User: How can an antibody grip a surface where charged side chains of both signs lie among nonpolar ones? The target is a polymerase nucleotidyl transferase domain-containing protein from the TACK group.

Target: MPYWAKHHLMYLKRWKEAARAILRAAKDLGLRAEIYVIGGAAEGRLTVLSDVDVLLCVKDPSLENDLRKLRVEVLAKAMDSYGLPWDYPVELHVYAEEECKDILSRLKRYVKVLEEELIYVNSNP

Starting Fv: VH: QVQLVQSGAEVKKPGASVKVSCKASGYTFTDYIINWMRQAPGQGLEWMGWIIVRLQNAKYADKFQGRVTFTLDTSISTAYMELSRLRSDDTAVYYCARFSDNGKTHEQYWGQGTLVTVSS VL: DVVMTQSPLSLPVTLGQPASISCRSSQSLVDLKGNNYLHWYLQKPGQSPQLLIYKASNRASGVPDRFSGSGSGTDFTLKISRVEAEDVGVYYCMQMEHLNITFGQGTKLEIK

Folding the sequences together gives this model.
């Protein structure tokens, strides 16, 4: 395995730390939100080509406007204040809570991220 | 009624700066993002960047990075775009716009445009 | 940045005839919910752009039903079933799925 691939895979395995940094950043920005890890990381399928998929679910109606642009600000805050590496392979998805409920209902596995713990969710579709 | 009203036309020399204002009314200014676009005569639309009003945080398109600054005066519900080191190819109509999708409705409002002419 | 490519760039049309404009993106515009964040605008002479179609296929308020949008992923089409004189102007596609907003080059529709 090439050196860059080993480095990237090491980053991917630290997705719990990355997800918590994003959660803390969202709270500092005043977002009332829940955060989940979905996709390959949640299902144990990470490869060297993977990104970590993080789902940010916002409850505040005033913050629903242009939520897709908030991705940049949340990631910047996570990097500046909470130790997210600038090159961390993450894809941040931002939706209103009701949209997130629909997305999550279609997933076999996901992980709810809290500051002090993780809640692994498995479902049979 | 939502409105975005921009400042009037400006004529500038190369090397100068211009500051265009965009005054919002009819909605809660701090709840929305303001986008800036421009359009050179006879050319297409070009996105310059956006500012998140509540957070006072801006993102600029790469082409304008280092020459454009977005600022706000929330006490008068006004956004500003300042472009520095003007060149003749910065001659354009500049627009502010609110592109919002709150999950229930899709609403877009554009300012009337501000012509900036850069000539020697 | 996501590149948006419109075709044709110039579209002369006889009054009452159909018109069709293509827009292709260099990256997928579909989100996790299956929405395509591709919008169509008309800029009439001397005016600000106005929204015609949002999320690929939804007509904006007040837009006549002779306008329709279709497509998914990277390939999108705007159709006008019968062109009227008031339809003259420049049509733009725009994507908002990715953080940097990008527009197509524009398609100038003219009555020949």
């Amino acid at each position: 395995m090439p050196y860059w691939a080993k480095h990237h895979l090491m980053y991917l395995k630290r997705w719990k730390e990355a997800a918590r940094a994003i959660l803390r950043a969202a709270k500092d920005l005043g977002l009332r939100a829940e955060i989940y890890v979905i996709g390959g990381a949640a299902e144990g399928r990470l490869t060297v080509l993977s990104d970590v998929d993080v789902l940010l679910c916002v409850k505040d109606p005033s913050l629903e406007n242009d939520l897709r642009k908030l991705r940049v600000e949340v990631l910047a805050k996570a990097m500046d204040s909470y130790g997210l590496p600038w090159d961390y392979p993450v894809e941040l998805h931002v939706y209103a809570e009701e949209e997130c409920k629909d997305i999550l209902s279609r997933l076999k596995r996901y992980v709810k991220v809290l500051e002090e713990e993780l809640i692994y969710v498995n479902s049979n579709p | 009624q939502v409105q975005l009203v921009q400042s009037g036309a400006e004529v500038k020399k190369p090397g100068a700066s211009v500051k265009v204002s965009c005054k919002a009314s009819g909605y809660t200014f701090t709840d929305y993002i303001i986008n800036w676009m421009r359009q050179a005569p006879g050319q297409g639309l070009e996105w310059m960047g956006w500012i998140i009003v509540r957070l006072q945080n801006a993102k600029y398109a790469d082409k304008f990075q280092g020459r454009v600054t977005f600022t706000l005066d929330t006490s008068i519900s006004t956004a500003y775009m300042e472009l520095s080191r003007l060149r003749s190819d910065d001659t354009a109509v500049y627009y502010c716009a609110r592109f919002s999708d709150n999950g229930k409705t899709h609403e877009q409002y554009w300012g009337q445009g501000t012509l900036v002419t850069v000539s020697s | 940045d996501v590149v948006m490519t419109q075709s044709p760039l110039s579209l002369p049309v006889t009054l009452g005839q159909p018109a069709s404009i293509s827009c292709r993106s260099s990256q997928s515009l579909v989100d996790l919910k299956g929405n395509n964040y591709l919008h169509w605008y008309l800029q009439k002479p001397g005016q600000s752009p106005q929204l015609l179609i949002y999320k690929a296929s939804n007509r904006a308020s007040g837009v006549p039903d002779r306008f329709s949008g279709s497509g998914s992923g990277t390939d999108f089409t705007l159709k006008i079933s019968r062109v009227e004189a008031e339809d003259v102007g420049v049509y733009y596609c725009m994507q908002m799925e990715h953080l940097n907003i990008t527009f197509g080059q524009g398609t100038k529709l003219e009555i020949k």

Advisor: Covering a charge displaces its water, so packing and electrostatics must be weighed together. All structures and outcomes here are computed predictions about the interface, not measurements. Numbering is sequential along each chain. Binder residues are marked VH or VL, and all others are the target's. Each round is compared with the parent sequence, the best design so far.

User: VL Leu32 rests against His93, Tyr95 and Ile103, with a backbone hydrogen bond to Tyr95. Is VL Leu32Gln better, worse or a tie?

Advisor: Far worse, by prediction. No reliable binding arrangement emerges, probably because a polar amide suits this largely nonpolar patch poorly.

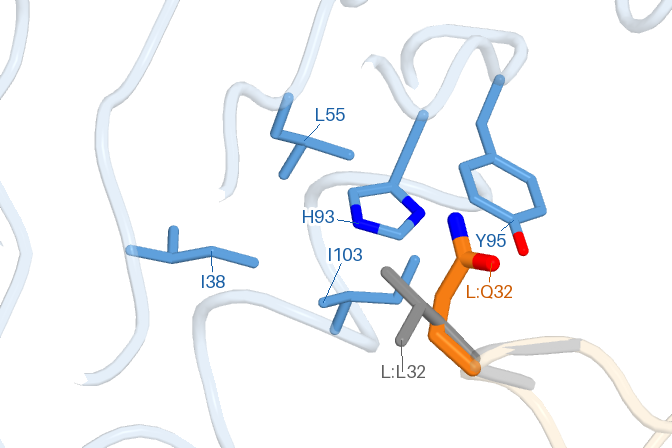
VL Leu32Gln is overlaid on the parent pose near His93, Tyr95 and Ile103, with the old side chain gray, the new orange and target residues blue. Each close-up shows one of several predicted models, with close polar atoms joined by dashes; the text goes by what most predictions agree on, which may be fewer bonds.

User: VL Met96 only grazes Asp66, Arg68 and Lys69. What would you expect VL Met96Asp to do to binding?

Advisor: Probably strengthen it, and the edit is kept. The aspartate forms salt bridges with Arg68 and Lys69 and a backbone hydrogen bond to Arg68. These seem to outweigh repulsion from Asp66 and the loss of VL Asp31's bridge to Arg68.

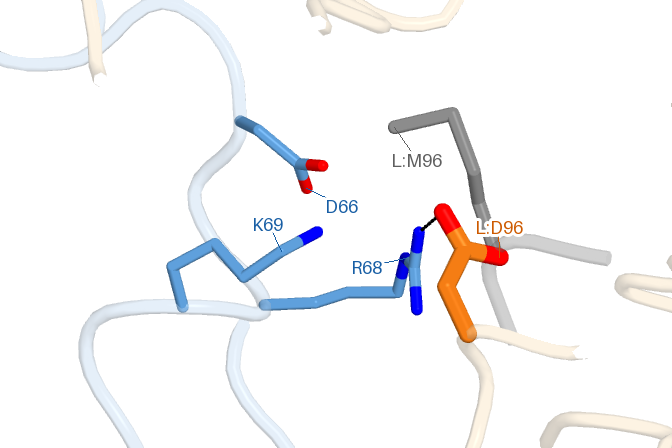
VL Met96Asp is shown with Asp66, Arg68 and Lys69.

User: VH Leu55 and VH Asn57 both touch Glu73, the asparagine with a hydrogen bond. Does VH Leu55Lys + VH Asn57Lys improve recognition?

Advisor: No, predicted recognition worsens greatly, leaving no dependable pose. Positive charge near Glu73 is apparently not enough, though neither edit can be blamed alone.

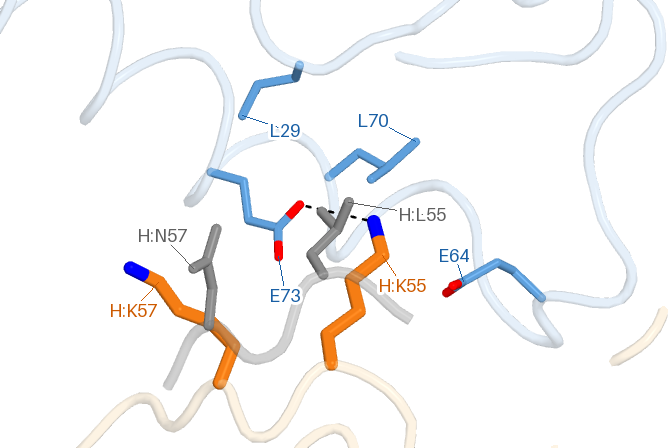
VH Leu55Lys + VH Asn57Lys is shown with Leu29, Glu64, Leu70 and Glu73.

User: How would you tag VH Asn57Ile, which replaces that same hydrogen-bond partner of Glu73?

Advisor: Better in the predictions, so it joins the parent sequence. The pose shifts, and isoleucine nestles against Ala76, Lys77, Asp80 and Trp86. VH Ile33 and VH Ile52 reach Val72, VH Trp50 moves from Lys69 to Ala76, and some Asn65 contacts go. Broader nonpolar packing likely repays the lost hydrogen bond.

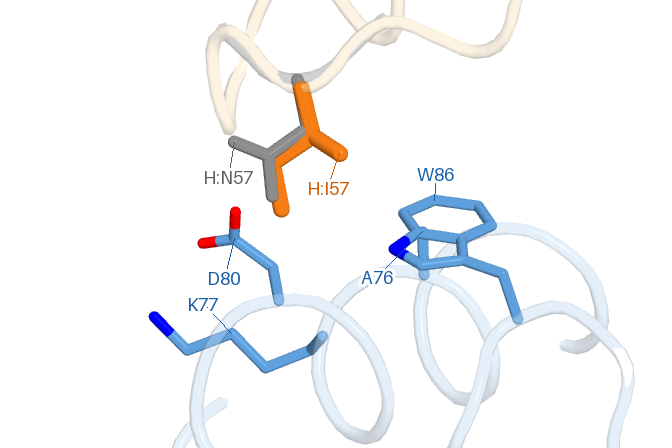
VH Asn57Ile is shown near Ala76, Lys77, Asp80 and Trp86, with the old binder overlaid on the new pose.

User: VH Ile57Val + VL Lys33Ser changes that isoleucine and a lysine that touches Tyr95 and Ile103 and pairs with Asp102. What should happen to binding?

Advisor: It is expected to weaken sharply, with no convincing complex. Reduced packing, the missing salt bridge or both could be responsible.

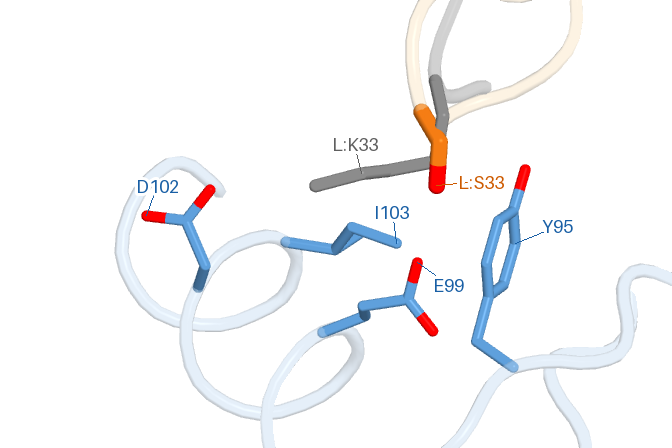
VL Lys33Ser is shown with Tyr95, Glu99, Asp102 and Ile103.

User: VL Tyr37 lies against Arg68. Does VL Tyr37Arg improve recognition?

Advisor: No, modelled recognition worsens. The arginine hardly meets Arg68, and packing on Ala76 and Trp86 diminishes, despite new backbone hydrogen bonds to Arg68 elsewhere. The aromatic ring probably gives Arg68 a better surface to rest on.

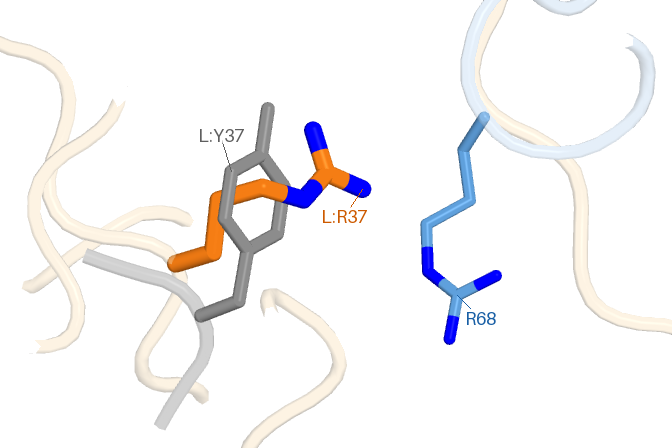
VL Tyr37Arg is shown with Arg68.

User: VH Tyr32 just brushes Lys69. Is VH Tyr32Gly better, worse or a tie?

Advisor: A predicted tie, so the parent sequence stays. Glycine makes no lasting contact, and VL Asp96 loses its bridge to Arg68. This ring appears to contribute little.

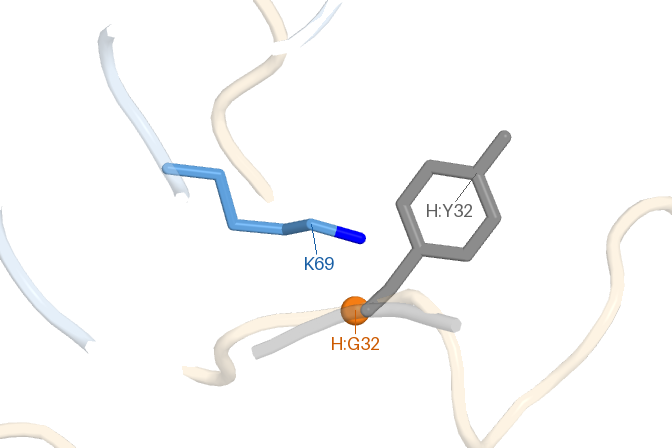
VH Tyr32Gly is shown with Lys69.

User: What would VL Tyr37Glu, replacing the ring beside Arg68, do to binding?

Advisor: Weaken it greatly, the predictions say. Despite its complementary charge, glutamate finds no stable partner, and VL Asp31 loses its hydrogen bond to Tyr95. With both charges faring badly here, ring packing is probably what matters.

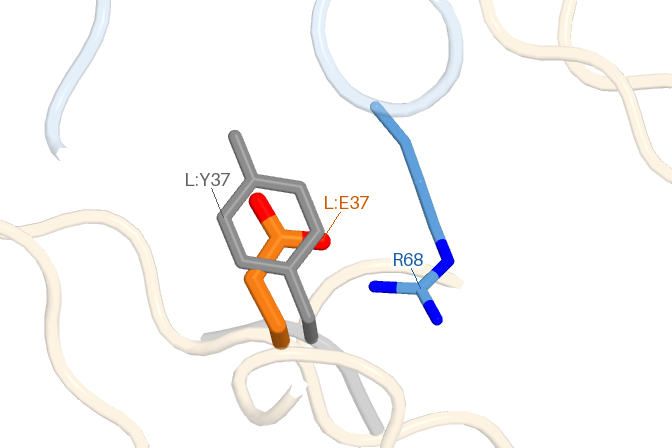
VL Tyr37Glu is shown with Arg68.

User: Does VL Leu32Thr, at the His93, Tyr95 and Ile103 patch, improve recognition?

Advisor: No, computed recognition is far worse, and the placement becomes uncertain. Like the glutamine round, this suggests that the patch needs a substantial nonpolar side chain.

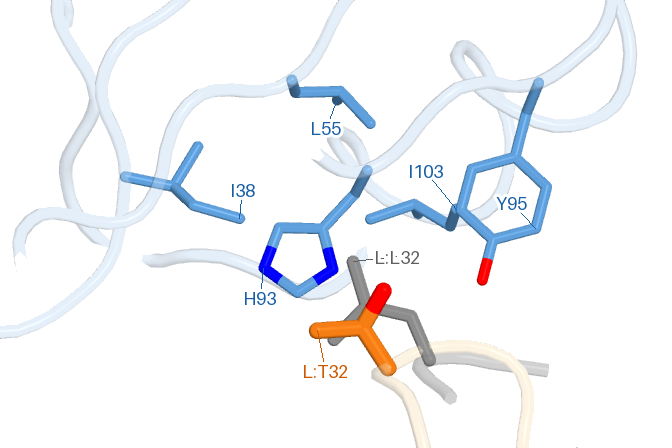
VL Leu32Thr is overlaid on the parent pose near His93, Tyr95 and Ile103.

User: VH Ile52 touches Val72 and Glu73, while VH Leu55 touches Leu29 and Glu73. Which tag fits VH Ile52Leu + VH Leu55Arg?

Advisor: Worse, as modelled. VH Leu52 keeps only Glu73, VH Arg55 sits near the likewise positive Lys77, and packing on Ala76 and Trp86 diminishes. Altered shape and repulsion may both contribute.

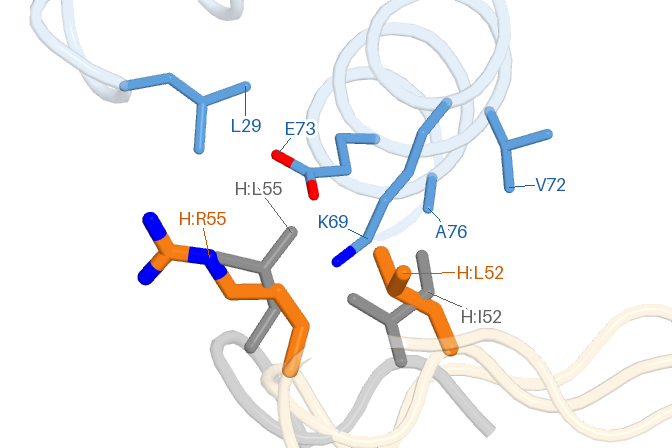
VH Ile52Leu + VH Leu55Arg is shown with Leu29, Val72, Glu73 and Ala76.

User: VH Ala58 skims Trp86, and VL Lys33 bridges to Asp102 beside Tyr95 and Ile103. How should VH Ala58Pro + VL Lys33Leu affect binding?

Advisor: Expect it to weaken greatly. The leucine touches Tyr95, Glu99, Asp102 and Ile103 but cannot form a salt bridge, while the proline grazes Glu73. The pose shifts, giving up packing on Val72 and Ala76. Either the lost charge or a constrained backbone could be the cause.

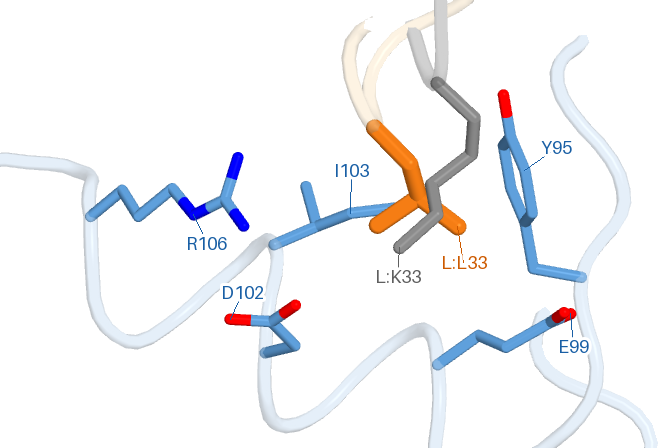
VL Lys33Leu is shown with Tyr95, Glu99, Asp102 and Ile103.

User: VH Val53 has no consistent target contact. Does VH Val53Pro improve recognition?

Advisor: No, predicted recognition is essentially unaffected, and the edit is not kept. Proline also stays clear of the target, which may explain the tolerance, although VH Asp101 loses a backbone hydrogen bond to Asp66.

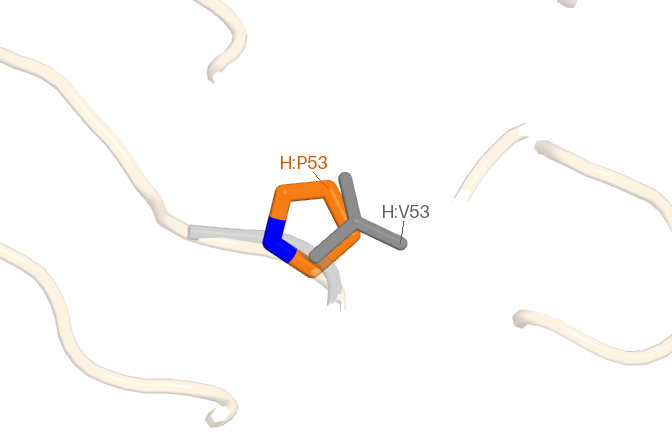
VH Val53Pro is shown with no target residue close enough to draw.

User: VH His106 makes no regular contact, while VL Asp96 bridges to Arg68 and has backbone hydrogen bonds to Arg68 and Arg71. How would you tag VH His106Ile + VL Asp96Glu?

Advisor: Better by prediction, and both edits are carried forward. Of those interactions, glutamate retains only the backbone bond to Arg68, and hydrogen bonds to Asp66 and Tyr95 disappear elsewhere. The contacts do not explain the gain, and neither edit can take sole credit.

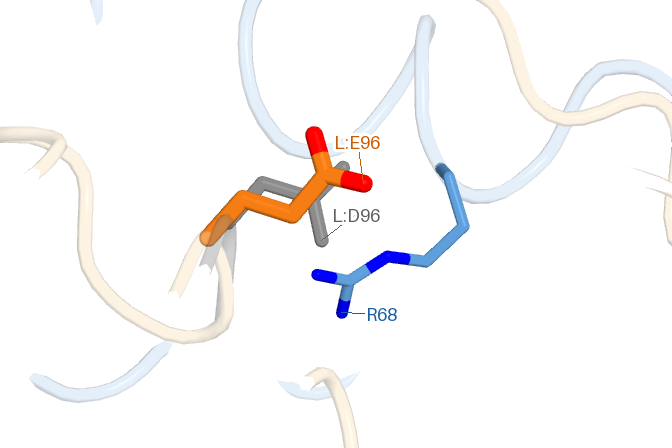
VL Asp96Glu is shown with Arg68.

User: VH Gly103 scarcely reaches Asn65. What would VH Gly103Ser do to binding?

Advisor: It is predicted to weaken it. Serine holds no contact, and VL Lys33 switches its bridge from Glu99, its partner in the parent sequence, to Asp102. The loop may need glycine's flexibility, but the contacts give no clear reason.

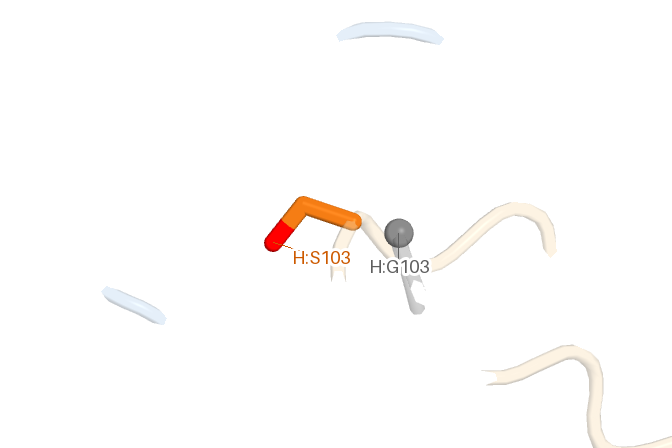
VH Gly103Ser is shown with no target residue in drawing range.

User: VH Ile57 sits against Ala76, Lys77, Asp80 and Trp86. Does VH Ile57Asp improve recognition?

Advisor: No, modelled recognition worsens severely. The pose shifts, aspartate lands beside the negative Glu73, and packing on Val72 and Ala76 is lost. Repulsion probably compounds the removal of a nonpolar anchor.

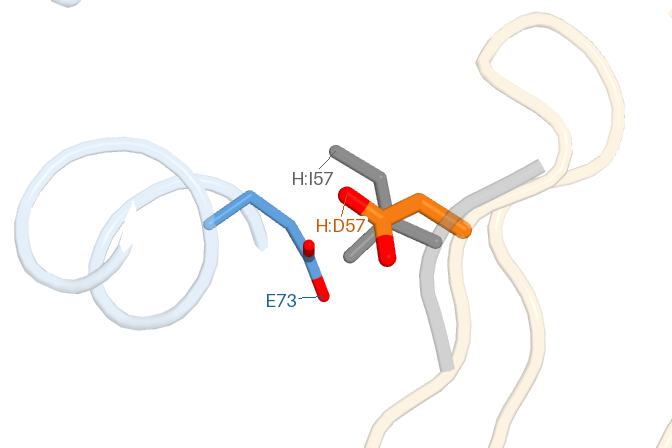
VH Ile57Asp is shown near Glu73, with the old binder overlaid on the new pose.

User: VL Asp31 now touches Tyr95 only lightly. Is VL Asp31Tyr better, worse or a tie?

Advisor: Far worse, as computed, with no trustworthy pose. So light a contact does not explain this. The ring may crowd the interface, or aspartate may support the loop's shape.

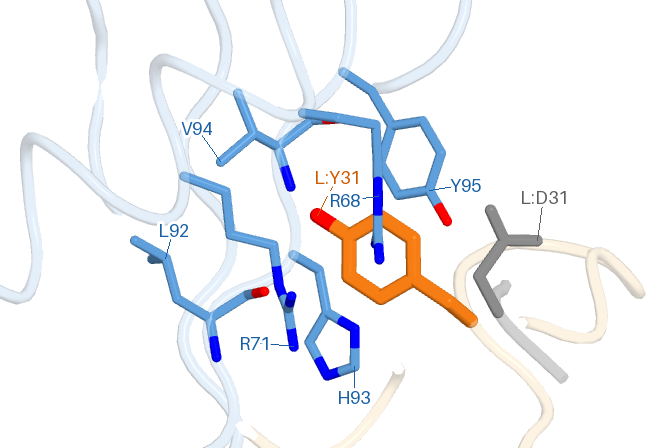
VL Asp31Tyr is overlaid on the parent pose near Arg68, Arg71, His93 and Tyr95.

User: VH Gln56 has no settled contact, while VL Lys33 bridges to Glu99 and meets Tyr95 through packing and a backbone hydrogen bond. What would VH Gln56Arg + VL Lys33Pro do to binding?

Advisor: Weaken it greatly, by prediction. Arginine finds no partner, and proline keeps only the Tyr95 packing. Proline's lack of charge and of a backbone NH is a plausible cause, though the pair does not isolate it.

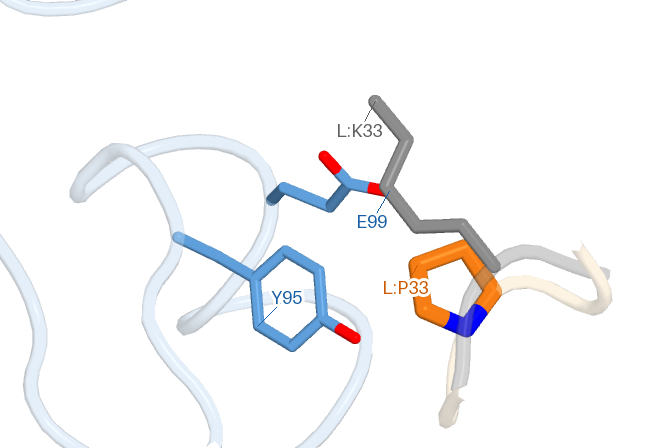
VL Lys33Pro is shown with Tyr95 and Glu99.

User: Which design ranks highest overall?

Advisor: The one carrying VH Asn57Ile + VH His106Ile + VL Met96Glu. It is predicted to be far better than the start, with a confidently modelled interface.

Its sequence: VH: QVQLVQSGAEVKKPGASVKVSCKASGYTFTDYIINWMRQAPGQGLEWMGWIIVRLQIAKYADKFQGRVTFTLDTSISTAYMELSRLRSDDTAVYYCARFSDNGKTIEQYWGQGTLVTVSS VL: DVVMTQSPLSLPVTLGQPASISCRSSQSLVDLKGNNYLHWYLQKPGQSPQLLIYKASNRASGVPDRFSGSGSGTDFTLKISRVEAEDVGVYYCMQEEHLNITFGQGTKLEIK

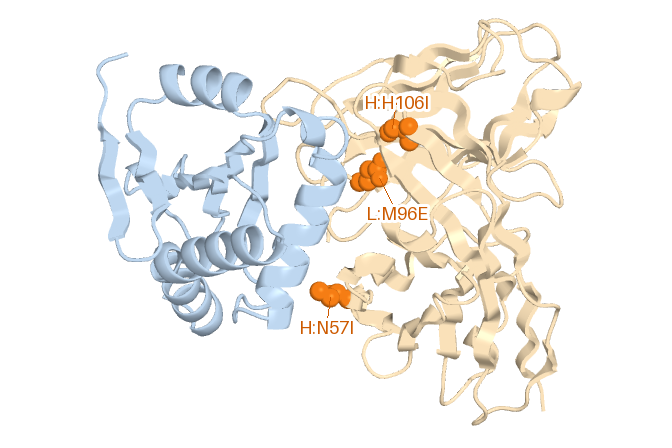
The whole complex shows the target in pale blue, the binder in pale orange and side chains that differ from the start as orange spheres.

User: What does this target want from a binder?

Advisor: The predictions favor two nonpolar anchors. One is VH Ile57 against Ala76 and Trp86, supported around Val72 by VH Ile33, VH Trp50, VH Ile52 and VL Leu99. The other is VL Leu32 against His93, Tyr95 and Ile103.

Around Arg68, they favor the ring of VL Tyr37 and an acidic residue at VL 96, with VL Glu97 supplying a salt bridge. They also favor keeping VH Gly103 and VL Asp31, despite their sparse contacts. VL Lys33 near Glu99 and Asp102, and VH Leu55 near Leu29, look worth keeping too, though that evidence comes only from paired edits.

They disfavor polar replacements at either anchor, a charge in place of VL Tyr37, and a bulky ring at VL 31.